The target is a tyrosine specific protein phosphatases domain-containing protein from Alveolata.

Target sequence: MATLLPCRTSAALAHSPISQPQPPPLKIFSIRLPDSSAAIGISECPGKRDRDLTADLDAIAASGASLVLTLIEKSEMERLGVAGIGEAVFERGMRWRHLPIRDFNAPGSLFETAWVNGGGHEARAVLRKGGRVHVHCRGGIGRAGTISARLLVELGIFTPEDAIDMVRSARPGAIETLDQERHVRQCRAVVDERHHDRGAMRERDN

Starting binder: MRYIRVYEAMTPEEKKEWDEQRKYVAKLRKKNRERDDDDADDRLDDEQYEFFAEIYKRVRRRMRRLRRRR

This is the structural model for those sequences.
Amino acid sequence: MATLLPCRTSAALAHSPISQPQPPPLKIFSIRLPDSSAAIGISECPGKRDRDLTADLDAIAASGASLVLTLIEKSEMERLGVAGIGEAVFERGMRWRHLPIRDFNAPGSLFETAWVNGGGHEARAVLRKGGRVHVHCRGGIGRAGTISARLLVELGIFTPEDAIDMVRSARPGAIETLDQERHVRQCRAVVDERHHDRGAMRERDN
Amino acid sequence: MRYIRVYEAMTPEEKKEWDEQRKYVAKLRKKNRERDDDDADDRLDDEQYEFFAEIYKRVRRRMRRLRRRR
Repeated sequence: MATLLPCRTSAALAHSPISQPQPPPLKIFSIRLPDSSAAIGISECPGKRDRDLTADLDAIAASGASLVLTLIEKSEMERLGVAGIGEAVFERGMRWRHLPIRDFNAPGSLFETAWVNGGGHEARAVLRKGGRVHVHCRGGIGRAGTISARLLVELGIFTPEDAIDMVRSARPGAIETLDQERHVRQCRAVVDERHHDRGAMRERDN
Repeated sequence: MRYIRVYEAMTPEEKKEWDEQRKYVAKLRKKNRERDDDDADDRLDDEQYEFFAEIYKRVRRRMRRLRRRR
């Protein structure tokens, strides 16, 4: 009767010192904004290859994210076996924006159109309200690092160099190419007309 | 609030090592992606993280020590 005891996966008894048979929990690197509860989470692509998409999206939701930005191209999603990311994000009560960027590149015209037409506003609004935005690409290094730094610059409180250092402090080695760095250095603060009323405008109409 | 960048707190040797490693990693990643060698690419992710994280830990420890001196 004792043979029904829980499965023992003791690392001390059956441990392989080089590798484990299943992937570790999704690593989420957090960039916390000062004097705020806001944060940007960065990770590799949830569910890519041998990872469990359900478990990875559960981890992203548990981190407190309300918006997920997916920066891999559709063909990459298919090759990595993660076409279901958007549905899995919605099932967990988060919002999702698919904003593809070509690998090794700064954002192209497809990204810029979507960003200017609402994607950027939504991401900044989440952060300005103290929320969390989750950003991923394939590896969570180049494209995700670039957009995370761009968001920090666009909030209007960080220089590009400070934003790059903040992202690299959270995920050392992020922002891989010179073109990606140059892109961040060309970013500017964005003024969004919708902002929270904290007593400043309640007193007066213009 | 003062924000002191970790890169600015690096020694000249640390900056050179950091910059050279970034270029090397970028080269390897491009090669891995051109070959669709996902296993090599995943190994590179781990190795580059370990490399850059070690430098950052060392520099951060030094930065904390300097800040507490005040």

All structures and binding changes described here are computed predictions, not measurements.

The first step, R22M, is expected to give a much weaker binder. In helix 1, the binder's Arg22 forms a salt bridge with target Glu181 and hydrogen bonds to the backbone of Ile175 and Glu176. Methionine only rests against target Gly173 and Glu176, apparently a poor exchange in this sequence. The starting binder remains the parent sequence.

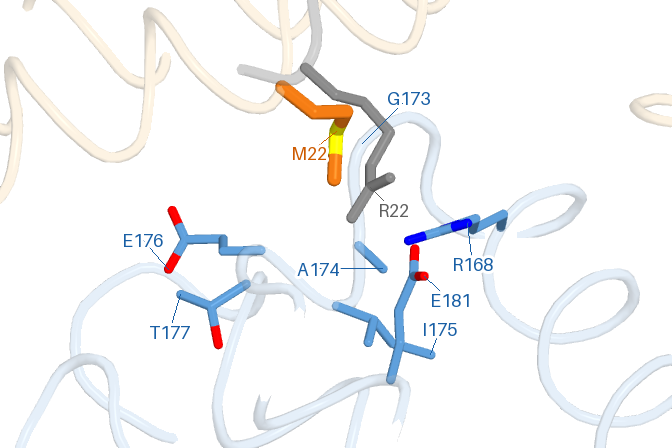
R22M near target Arg168, Gly173, Glu176 and Glu181, with the old side chain gray, the new one orange and target residues blue. Only one of the repeated predictions is pictured each time, with dashes for its possible hydrogen bonds; only those that persist from model to model count as bonds in the text.

R33G/D42T comes out far behind in the prediction and is dropped. The binder's Arg33 pairs with target Asp103, and its Asp42 with target Lys48 and Arg49. The variant cannot be placed reliably on the target. Lost charge pairing or a helix loosened by glycine could be responsible, but the effects cannot be separated.

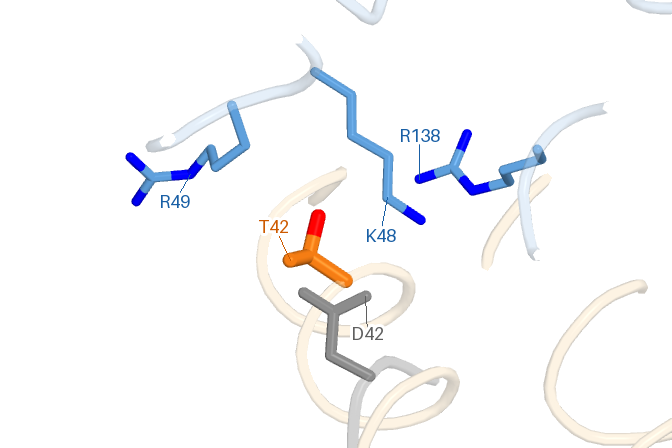
D42T with target Lys48, Arg49 and Arg138.

Y3W is expected to reduce affinity, so tyrosine stays. From the binder's opening loop, Tyr3 lies against target Asp162, Asp165 and Met166, hydrogen bonding to Asp165 and the Met166 backbone. Tryptophan keeps only the packing against Met166. Binder Val6 also loses its backbone hydrogen bond to target Asp165, suggesting that the larger ring displaces the loop.

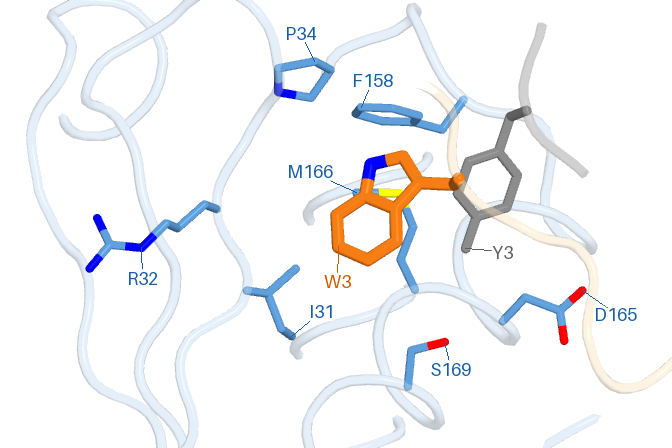
Y3W with target Phe158, Asp165, Met166 and Ser169.

With D45I, the modelled interface improves. Asp45, in binder helix 2, holds a charge against the nonpolar target Ile141. Isoleucine keeps that contact, reaches target Gly139 and makes a backbone hydrogen bond to Arg171. Binder Trp18 and Arg29 also gain contacts with target Pro172 and Ile141, respectively. A hydrocarbon probably suits this patch because stripping water from a carboxylate is costly. D45I joins the parent sequence.

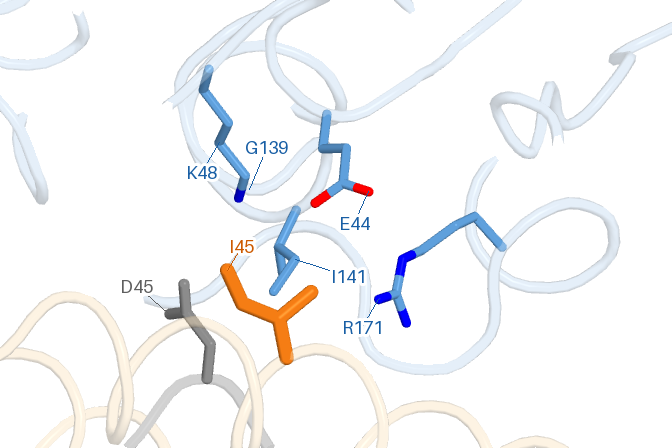
D45I with target Gly139, Ile141 and Arg171.

E17A/Y24Q leaves predicted affinity about the same and is not kept. Neither position in binder helix 1 has a steady target contact before or after, which likely explains the tolerance.

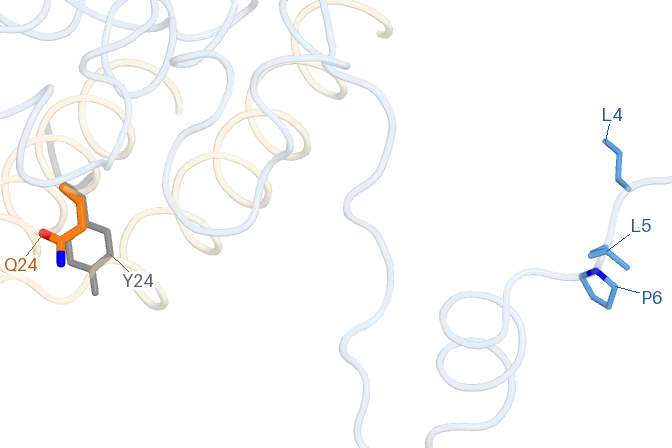
Y24Q with target Leu4, Leu5 and Pro6.

R43Q comes out level in the prediction. Arg43 in binder helix 2 leans on target Leu13, whereas glutamine finds no lasting partner. That contact seems dispensable, and the parent sequence stands.

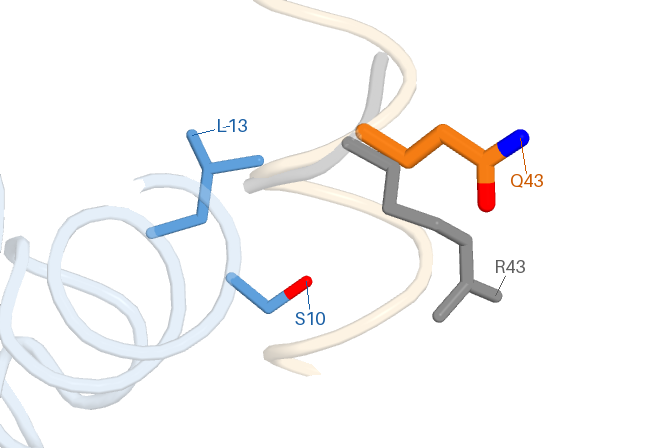
R43Q with target Ser10 and Leu13.

E47Q is expected to make little difference to binding and is set aside. Glu47, also in binder helix 2, only grazes target Leu13, and glutamine similarly brushes target Pro6, so the charge appears to contribute little.

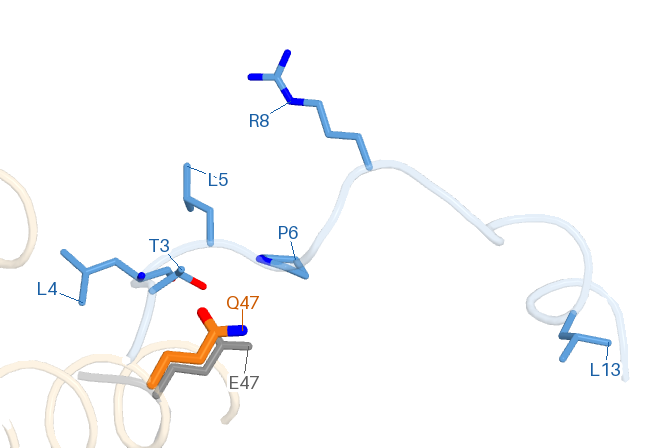
E47Q with target Pro6, Arg8 and Leu13.

The modelled interface holds steady with Y56S. Tyr56 in binder helix 2 covers target Arg168, Ser169 and Pro172, while serine scarcely reaches Pro172. The contacts do not explain why losing so much packing costs so little. The parent sequence keeps tyrosine.

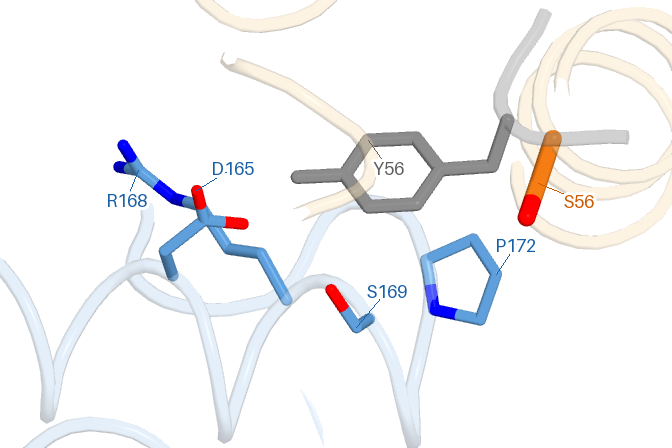
Y56S with target Asp165, Arg168, Ser169 and Pro172.

D42N is expected to reduce affinity sharply and is discarded. Asp42 in binder helix 2 forms salt bridges with target Lys48, Arg49 and Arg138, despite the nearby Glu44. Asparagine has nearly the same shape but no charge, and retains only a hydrogen bond to Lys48. Such a close substitution points to the negative charge as the important feature, which also fits the outcome of R33G/D42T.

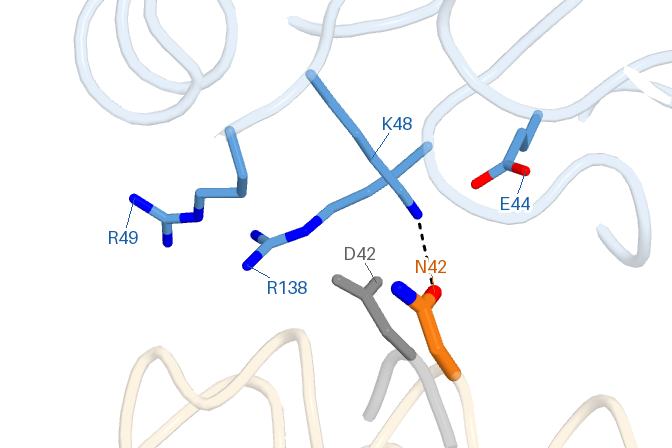
D42N with target Glu44, Lys48, Arg49 and Arg138.

With R29Y/R33H, the modelled interface deteriorates greatly, and the arginines stay. Both sit in binder helix 1 against target Phe104, and Arg29 also forms a salt bridge with target Glu176. The new rings still touch Phe104, but that bridge disappears, as does binder Lys30's contact with Phe104. Long, positive side chains may fit this surface better, although neither change is tested alone.

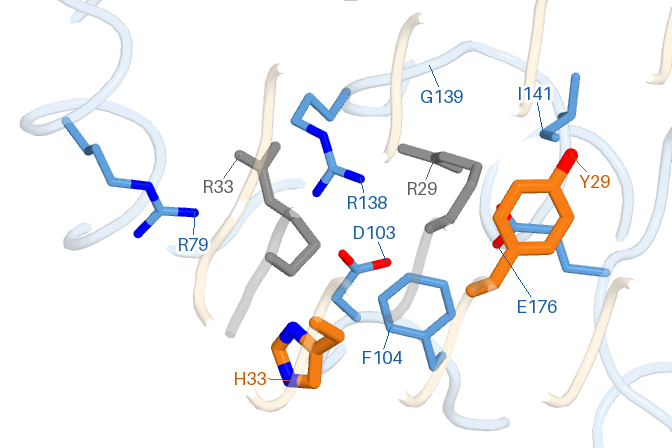
R29Y/R33H with target Asp103, Phe104, Arg138, Ile141 and Glu176.

M1F/R60K is predicted to bind about as well as the parent sequence and is not adopted. Phenylalanine brings the binder's previously unengaged first residue against target Pro34 and Phe158. In helix 2, lysine preserves Arg60's hydrogen bond to the backbone of target Ser169 and adds further contact with that serine. Extra contacts need not bring a predicted gain.

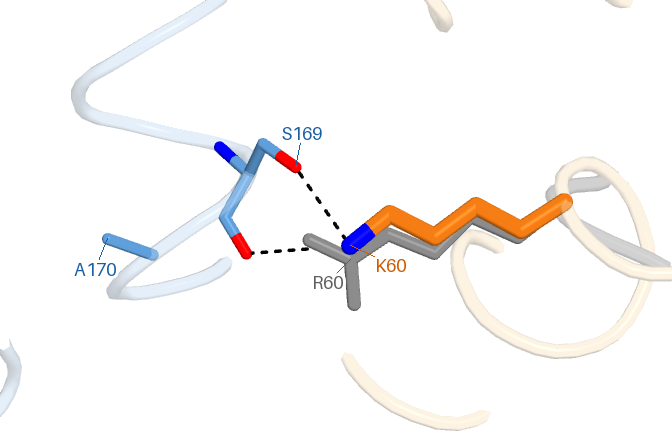
R60K with target Ser169 and Ala170.

R60K alone also leaves expected affinity unchanged. Either side chain can donate a hydrogen bond to the backbone of target Ser169, so they appear interchangeable here. Arginine remains.

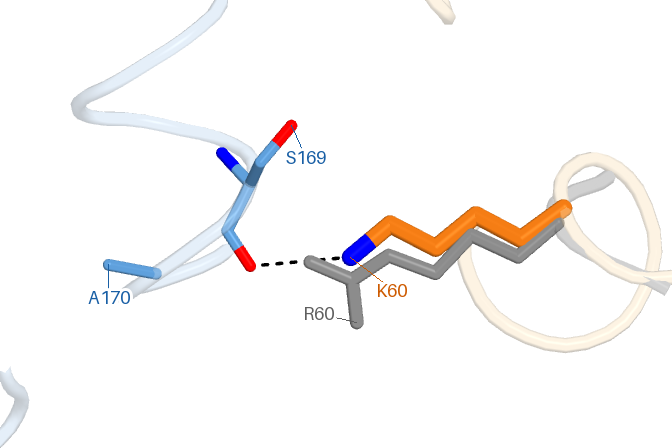
R60K beside target Ser169 and Ala170.

D41A/E47W falls far behind in the prediction and is rejected. In binder helix 2, alanine removes Asp41's salt bridge to target Arg138. Tryptophan, replacing the barely engaged Glu47, lies along target Leu5, Pro6 and Cys7 and hydrogen bonds to the Pro6 backbone. The lost bridge may outweigh this new packing, but the bulky tryptophan could itself be harmful.

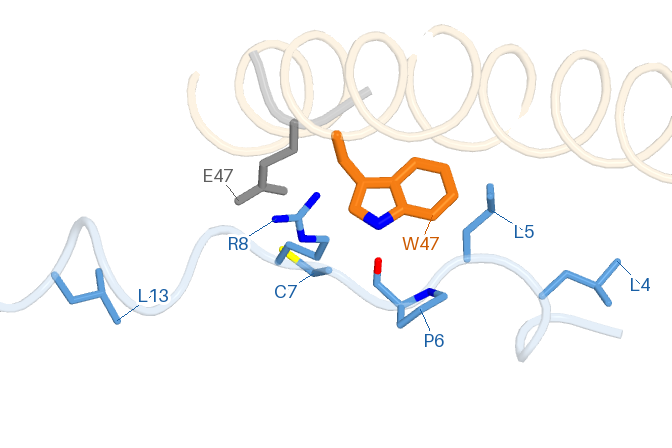
E47W with target Leu5, Pro6, Cys7 and Leu13.

Y24K has no clear effect on predicted binding and is left out. Neither tyrosine nor lysine at this binder position holds on to the target, in keeping with the earlier glutamine variant.

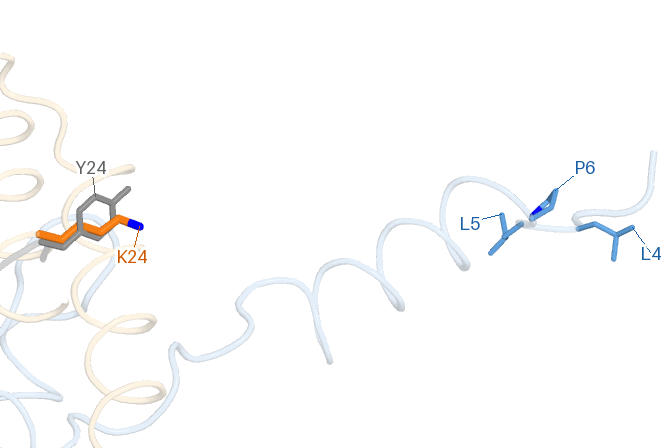
Y24K with target Leu4, Leu5 and Pro6.

W18H/R22M is expected to be a stronger binder and becomes the parent sequence. In binder helix 1, Trp18 sits against target Pro172 and Gly173, whereas histidine just skims Arg168. Methionine gives up Arg22's salt bridge to target Glu181, removes a positive charge near target Arg168 and settles on Gly173. Binder Gln48 gains a hydrogen bond to target Arg171, and binder Ala53 meets target Pro172.

R22M alone comes out far behind in the starting binder's prediction, so context seems to matter. Perhaps the smaller histidine leaves room for methionine at target Gly173, but D45I is also present now, and W18H is never tested alone.

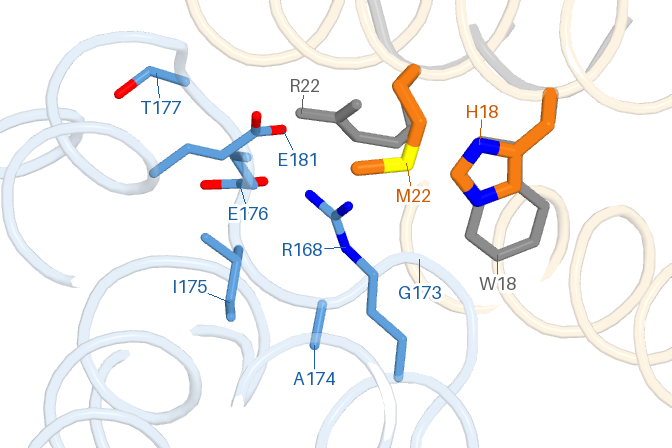
W18H/R22M with target Arg168, Gly173, Glu176 and Glu181.

K30E neither enhances nor reduces expected affinity appreciably, and lysine is retained. Either residue at this position in binder helix 1 rests on target Phe104, suggesting a contact that is indifferent to the sign of the charge.

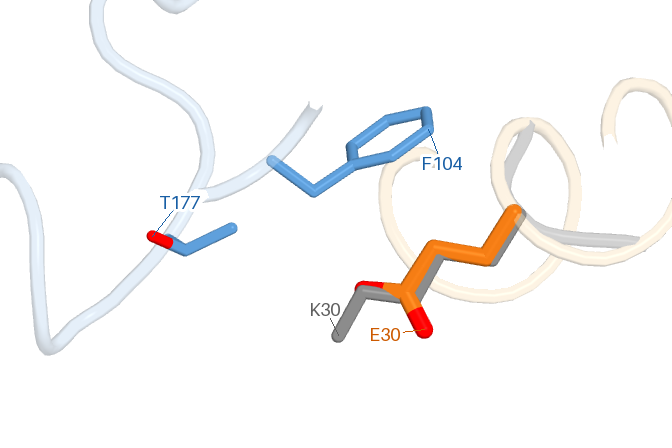
K30E with target Phe104 and Thr177.

Y3M/D39A comes out about even in the prediction and is not carried forward. Methionine loses binder Tyr3's contacts with target Asp162, Asp165 and Met166, while alanine loses binder Asp39's salt bridge to target Arg49. The contacts do not account for this tolerance. It does suggest that Y3W suffers more from disturbing its neighbours than from losing tyrosine.

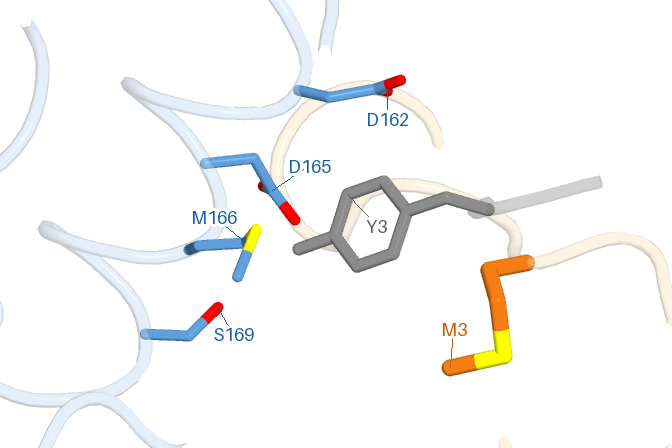
Y3M with target Asp162, Asp165, Met166 and Ser169.

The best design overall carries W18H/R22M/D45I. Its interface is confidently modelled, and it is expected to be a much stronger binder than the starting one.

Final binder: MRYIRVYEAMTPEEKKEHDEQMKYVAKLRKKNRERDDDDADDRLIDEQYEFFAEIYKRVRRRMRRLRRRR

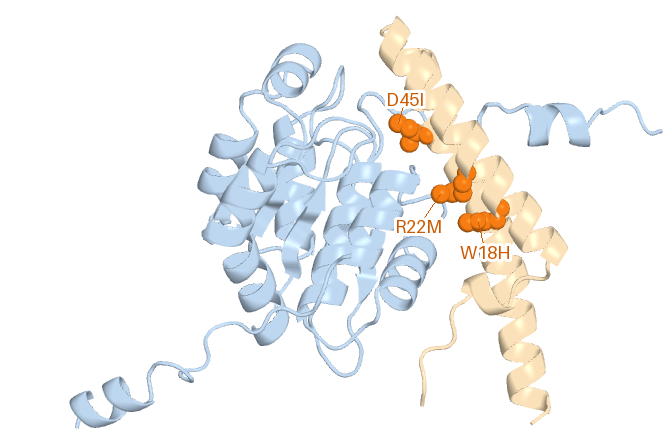
The final complex, with the target pale blue, the binder pale orange and side chains that differ from the start as orange spheres.

The predictions favor a binder that presents acidic residues to the target's Lys48, Arg49 and Arg138. The evidence is clearest for binder Asp42 and suggestive for Asp41, while Asp39 appears replaceable. Next to this charged patch, they favor a nonpolar side chain at binder position 45, with isoleucine against target Gly139 and Ile141. In helix 1, they favor keeping Arg29 and Arg33 over target Phe104, and taking His18 and Met22 together in the presence of Ile45.

Binder Tyr49 and Phe52 around target Pro172, and the backbone of binder Val6 and Tyr7 at target Asp165, also form part of the modelled interface, though no step changes them. Binder positions 24, 30, 43, 56 and 60 tolerate the substitutions tried. The predictions argue against neutralizing Asp42, replacing Arg29 and Arg33 together with rings, putting tryptophan at position 3, making R22M alone in the starting binder, or trading the Asp41 salt bridge for bulky packing near the target's N-terminus.